User: An arginine sits on a strand in the middle of the site on my target, an ABC-type transport auxiliary lipoprotein component domain-containing protein from Rhodospirillales. The binder is a 69-residue minibinder.

Target: MKVPPMKRRALLLALPMTAGLAGCGSLLPDRPYVETLRFPFTALRSGPPAGSGRRILLVRLMRAAPGMETRGLRSIRPDGTEDVDFYAEWTAPPAELAEESLRRWLSASGLFGAVVAQGTRARADFTLECELTTLVADLGRHEARAGLSAVLMRDVNGESRLVRQLAVTGRAPLPTPAEGQSLPAATLAAGMNAAFGAALGALENGLAPFVR

Starting binder: GEAPNRVFVQMPDGTVIVLPFAPGVVPTPEQRREIREAAARGDADRMRELLRALGQDPEMIEAFIRMLQ

The predicted pose of the binder on its target:
């Protein structure tokens, strides 16, 4: 039994057109919802206080360096280009998260009797001005990095004097993904959180001699 | 102040490298000292031995050793 070629051909042409419309309509109405992953900062100081300081530290609003203001997780590809993930991000702007983490860390450090935020009426003995300079997953170097710059001022008798200017870097190793694969966003976030915790530890160590 | 499941290694340039471990892995004070000493000497073979004994992921071990170099 032979099916006429024209009818079979017309049916085949209609099938691609129908499949094309169904595929297009299926793709358009079923456009996959891509859930955005949101990661908190998790760096916490643990262990005993390093001292029992009694002076008050004011932490001013932390600035973000250029490129650090967006919430997307930031990576450096092996070819040196930067990538900002729009489907994996921090829960808030990273400088805001970093500032809160920094205040909490220094409060737990024992270097100060109190650590207060911008806008408090408490008179402070020290003022800390910080910038989040780096928070990236460097995929070519297989490491996460976090950087902070800080200026410590002493406030005595209504005068502010520069005590210390420092820049600190924390680094954490990242695993190498299997060939042709990328690291999960959670792995990058965990690495960057670990690097940030190391940066906070370095900052505490750098401040300690000047606040005793 | 290191977290129980982490070791901080300070480099000569002031950078701090952190080695995280699984939440149930708590290096002893002696293990922390040995890790810092191996890092200061650049002793990769000793570092591998120490980190393997703590159950660290082999790829993380090699990443950390590269960071020391």
């Amino acid at each position: 039994m032979k099916v006429p070629p024209m009818k079979r051909r017309a049916l085949l042409l209609a099938l691609p057109m129908t499949a094309g419309l169904a595929g297009c309509g299926s793709l358009l109405p079923d456009r996959p919802y891509v859930e955005t992953l949101r990661f908190p900062f998790t760096a916490l100081r643990s262990g005993p206080p390093a001292g029992s300081g009694r002076r008050i530290l004011l932490v001013r609003l932390m600035r973000a360096a250029p490129g650090m203001e967006t919430r997307g997780l930031r990576s450096i590809r092996p070819d040196g280009t930067e990538d900002v993930d729009f489907y994996a991000e921090w829960t808030a702007p990273p400088a805001e998260l970093a500032e809160e983490s920094l205040r909490r860390w220094l409060s737990a450090s024992g270097l100060f009797g109190a650590v207060v935020a911008q806008g408090t009426r408490a008179r402070a003995d020290f003022t800390l001005e910080c910038e989040l300079t780096t928070l990236v997953a460097d995929l070519g170097r297989h490491e996460a990095r976090a950087g902070l710059s800080a200026v410590l001022m002493r406030d005595v008798n209504g005068e502010s004097r520069l005590v210390r200017q420092l820049a600190v870097t924390g680094r954490a190793p990242l695993p190498t993904p299997a060939e042709g694969q990328s690291l999960p966003a959670a792995t990058l976030a965990a690495g960057m959180n670990a690097a940030f915790g190391a940066a906070l530890g370095a900052l505490e160590n750098g401040l300690a001699p000047f606040v005793r | 102040g290191e977290a129980p499941n982490r070791v901080f290694v300070q480099m000569p340039d002031g950078t701090v490298i952190v080695l995280p471990f699984a939440p149930g892995v708590v290096p002893t004070p002696e293990q922390r000292r040995e890790i810092r000493e191996a890092a200061a000497r650049g002793d990769a073979d000793r570092m591998r031995e120490l980190l393997r004994a703590l159950g660290q992921d082999p790829e993380m071990i090699e990443a950390f050793i590269r960071m020391l170099q």

How do they meet?

Reply: That arginine is the target's Arg171. The binder's second strand pairs with it and with target Thr169 through backbone hydrogen bonds, while the third helix lies over target Pro173. All structures and outcomes here are computational estimates, and none has been measured.

User: What does T15D do in the binder's second strand?

Reply: It outperforms the start in silico and becomes the running best. Binder Thr15 rests against target Thr169. Aspartate keeps that contact and adds a salt bridge to target Arg171, so complementary charge plausibly helps.

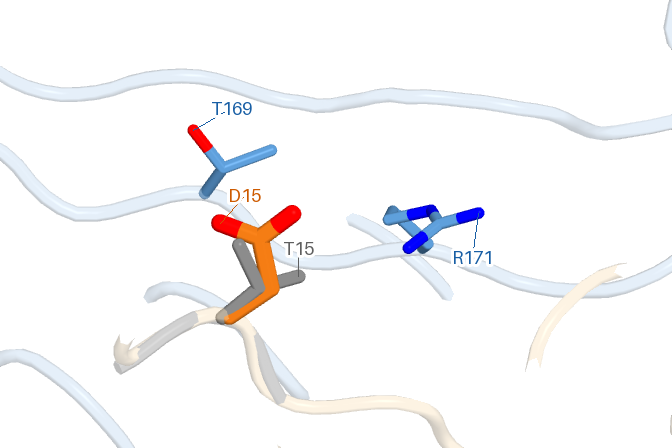
T15D beside target Thr169 and Arg171, with the old side chain gray, the new one orange and target residues blue. The close-ups each come from a single predicted structure, whose polar contacts are dashed; the text counts only contacts that most of the models share.

User: And Q10P, in the first strand?

Reply: Predicted affinity is far higher, and the swap is carried forward. Neither residue holds a lasting contact with the target. Elsewhere, binder Phe8 gains target Gly197, and binder Asp15 trades its contact with target Arg171 for a hydrogen bond to the Thr169 backbone. Proline restricts the backbone and may settle the strands, though that is an inference.

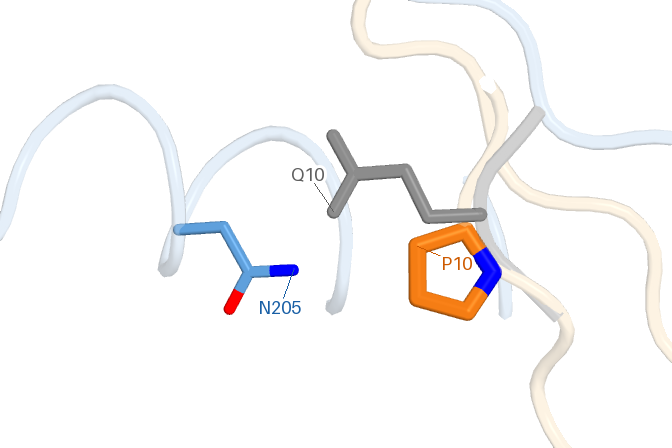
Q10P, shown with target Asn205.

User: What happens with D15L?

Reply: It ranks far worse than the running best, so Asp15 stays. Leucine touches target Thr169 and Arg171, and binder Gly14 gains a backbone hydrogen bond with Thr169. But a hydrocarbon side chain cannot replace aspartate's hydrogen bond, and it probably suits this polar spot poorly.

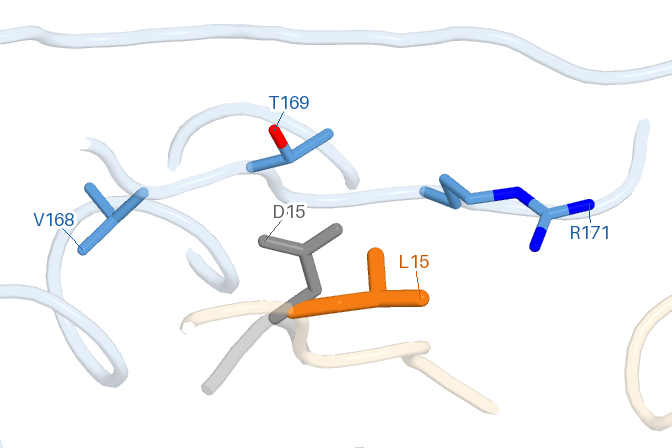
D15L with target Val168, Thr169 and Arg171.

User: How does R66K fare in the third helix?

Reply: Predicted affinity is essentially unchanged, and the swap is not kept. Binder Arg66 only grazes target His142 and Thr176, and lysine makes no persistent contact. With the charge preserved, there seems little to lose.

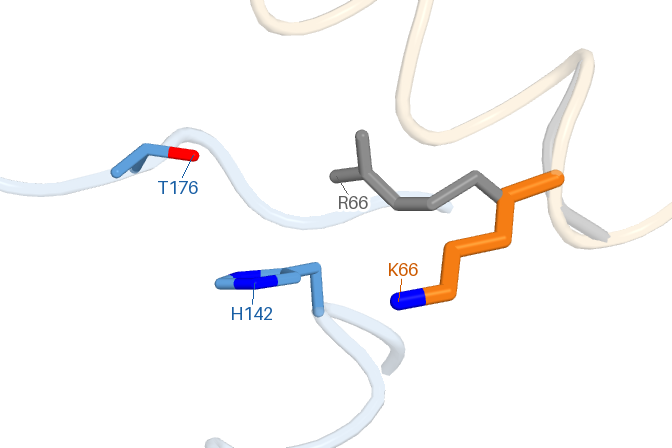
R66K with target His142 and Thr176.

User: What about M60F, in the same helix?

Reply: It is computed to be strongly unfavorable, so the binder keeps Met60. Both side chains lie against target Pro173, Leu174 and Pro175, while binder Asp15 switches from its hydrogen bond back to the salt bridge. These contacts don't explain the loss. Perhaps flexible methionine fits the loop better than a rigid ring.

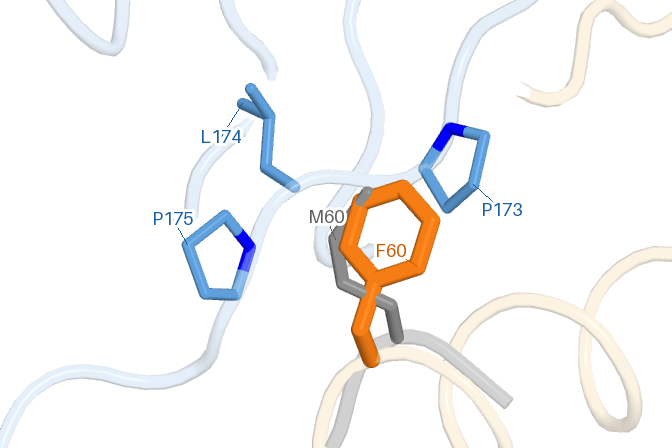
M60F with target Pro173, Leu174 and Pro175.

User: What comes of D57T, in a binder loop?

Reply: This trial underperforms in silico, and Asp57 remains. Neither residue engages the target steadily, and the only contact change is that same Asp15 switch. The cause is unclear, although aspartate may support the loop leading into the third helix.

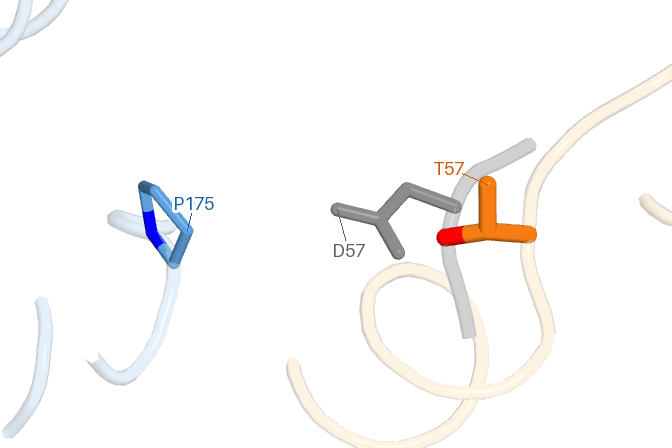
D57T, shown with target Pro175.

User: And A3F, near the binder's amino terminus?

Reply: The swap is expected to reduce affinity sharply and is dropped. Alanine and phenylalanine both just brush target Ser46, so the ring adds bulk without new interactions. The contacts leave the size of the penalty unexplained.

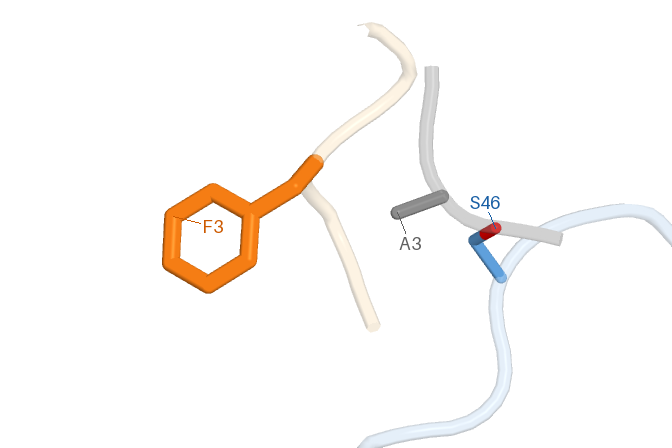
A3F with target Ser46.

User: What does G1I do at the terminus itself?

Reply: It ranks about level with the running best, which keeps Gly1. Isoleucine preserves the backbone hydrogen bond to target Ser46 and adds contact with target Arg45, Trp105 and Glu204, so touching more residues need not help. Binder Asp15 switches to the salt bridge here too, suggesting that the switch alone does not explain the losses in other trials.

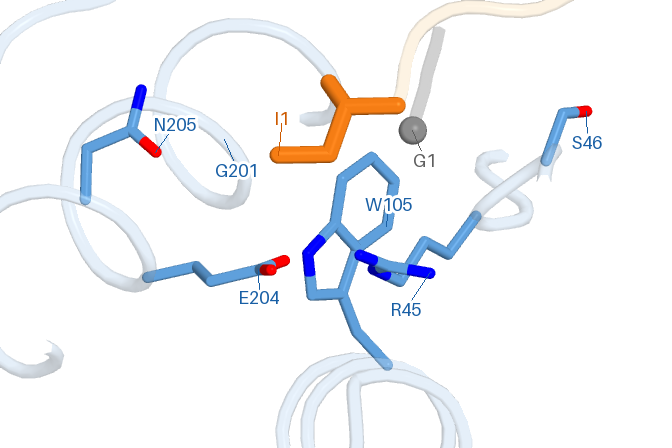
G1I with target Arg45, Ser46, Trp105 and Glu204.

User: How about M67S, in the third helix?

Reply: Predicted affinity is much lower, so Met67 is retained. That binder methionine spreads across target Glu143, Arg171, Ala172 and Pro173. With serine, only a hydrogen bond from its backbone to Arg171 is left, and binder Asp15 again switches partners. Losing the long side chain's packing is the likely cost.

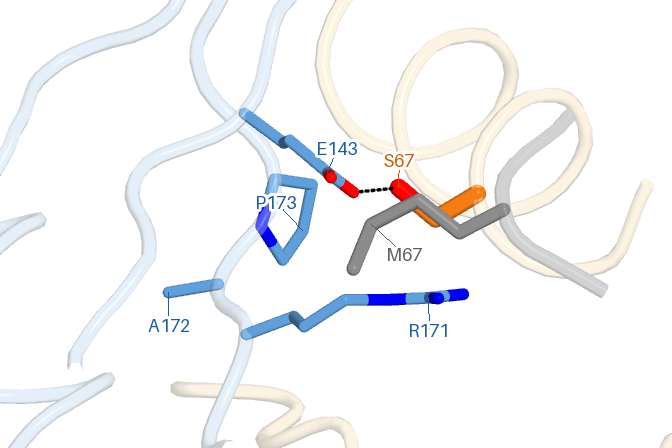
M67S with target Glu143, Arg171, Ala172 and Pro173.

User: And V18M, in the second strand?

Reply: It underperforms by a wide margin in silico and is set aside. Binder Val18 nestles among target Ala172, Ala194 and Ala198. Methionine keeps the backbone pairing with target Arg171 but touches only Ala194 of those alanines. Elsewhere in the binder, Gly1 loses its bond to target Ser46, Arg66 gains one to target Thr176, and Asp15 moves to the salt bridge. Compact, branched valine favors strands and appears to fit this space better.

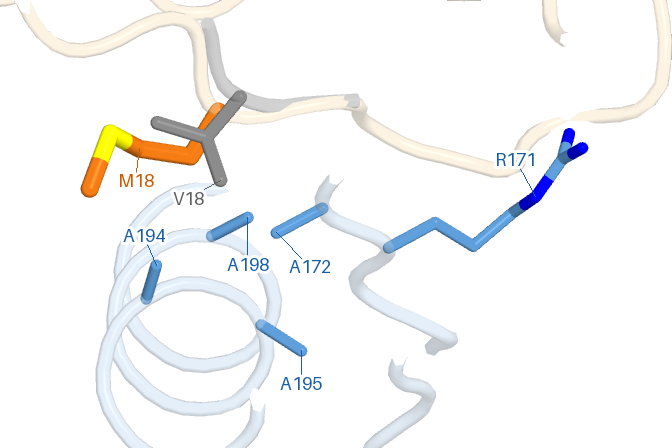
V18M with target Arg171, Ala172, Ala194, Ala195 and Ala198.

User: What does D15R give?

Reply: It ranks far worse, leaving Asp15 in place. Aspartate hydrogen-bonds to the backbone of target Thr169, but the arginine variant cannot be placed reliably on the target, so its contacts are unknown. Repulsion from target Arg171 is one possible cause.

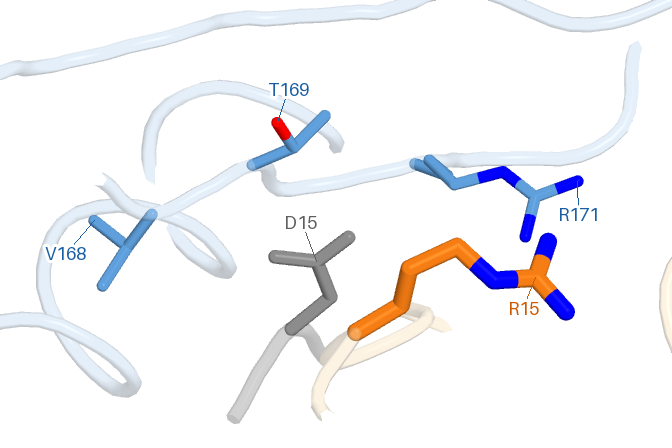
D15R laid onto the earlier design's pose, with target Val168, Thr169 and Arg171.

User: What about E59S, in the third helix?

Reply: This swap is expected to enhance affinity, and it joins the running best. Binder Glu59 hardly reaches target Thr176. Serine sits against Pro175 and Thr176 in that target loop and hydrogen-bonds to the Thr176 backbone. A short side chain with a hydroxyl seems well matched to such close quarters.

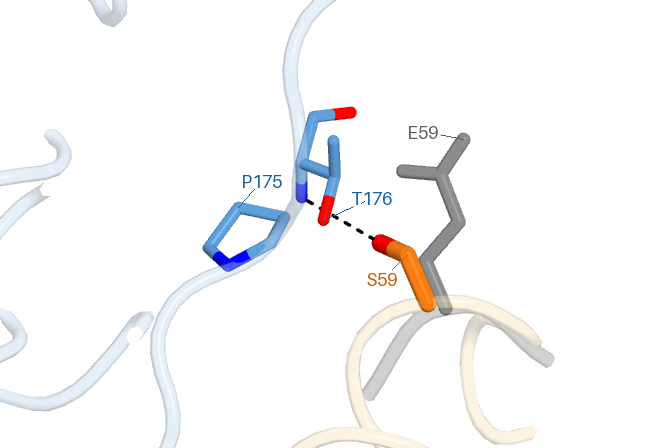
E59S with target Pro175 and Thr176.

User: And L19V, in the second strand?

Reply: It is computed to be roughly neutral, so Leu19 stays. The binder's leucine only skims target Pro173, and valine has no regular contact. This side chain probably contributes little to the interface.

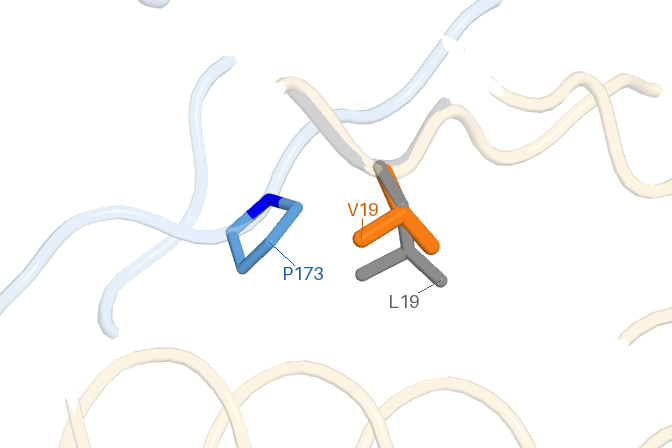
L19V with target Pro173.

User: How does S59L compare?

Reply: Predicted affinity is far lower, and the binder keeps Ser59. Leucine still meets target Pro175 but loses both the contact and the hydrogen bond with Thr176. Binder Pro20 also leaves target Pro173, and binder Asp15 reverts to the salt bridge. Since serine beats both glutamate and leucine, small size and a hydroxyl may each matter.

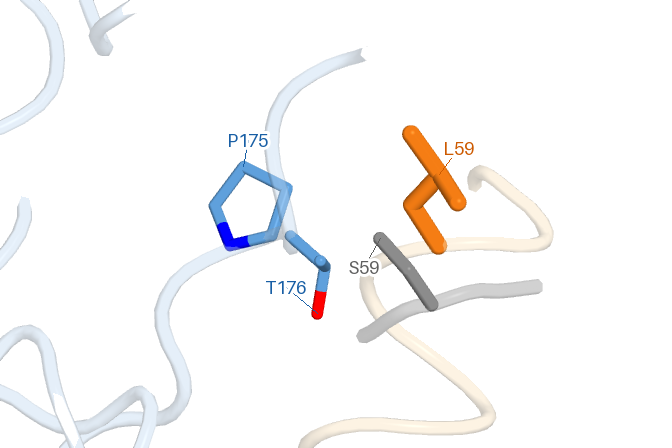
S59L with target Pro175 and Thr176.

User: What happens with M67E?

Reply: It is computed to be highly unfavorable and is not adopted. Glutamate replaces methionine's broad packing with salt bridges to target Arg141 and Arg171, but lies near the like charge of target Glu143. Binder Asp15 also bridges to Arg171, while binder Pro20 and Ala63 lose target Pro173. As with serine, polar bonds apparently cannot make up for the lost nonpolar coverage.

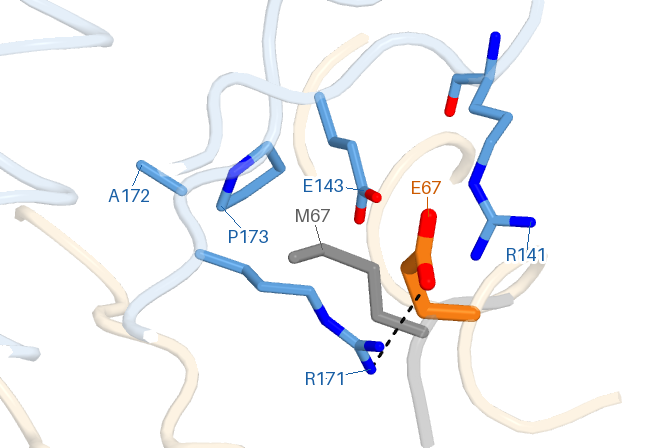
M67E with target Arg141, Glu143, Arg171, Ala172 and Pro173.

User: Which design is best overall?

Reply: The one carrying Q10P, T15D and E59S, which ranks far better than the start and has a confidently predicted interface.

Its sequence: GEAPNRVFVPMPDGDVIVLPFAPGVVPTPEQRREIREAAARGDADRMRELLRALGQDPSMIEAFIRMLQ

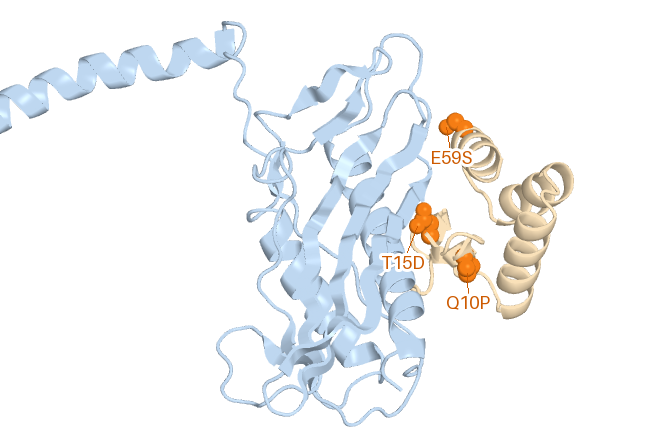
The final complex, with the target pale blue, the binder pale orange and side chains that differ from the start as orange spheres.

User: So what does this target want from a binder?

Reply: The predictions favor a strand whose Val16 and Val18 pair with the backbone of target Thr169 and Arg171. They prefer aspartate at binder position 15 and compact valine at 18, against the target's alanines. In the neighboring binder strand, Phe8 meets target Trp105, and proline at 10 seems to help indirectly. Along the binder's third helix, they favor a small hydrogen-bonding serine at 59 and flexible, nonpolar methionines at 60 and 67, which join Pro20, Ala63 and Phe64 around target Pro173.

They disfavor leucine or arginine at binder position 15, methionine at 18, phenylalanine at 3 or 60, threonine at 57, leucine at 59, and serine or glutamate at 67.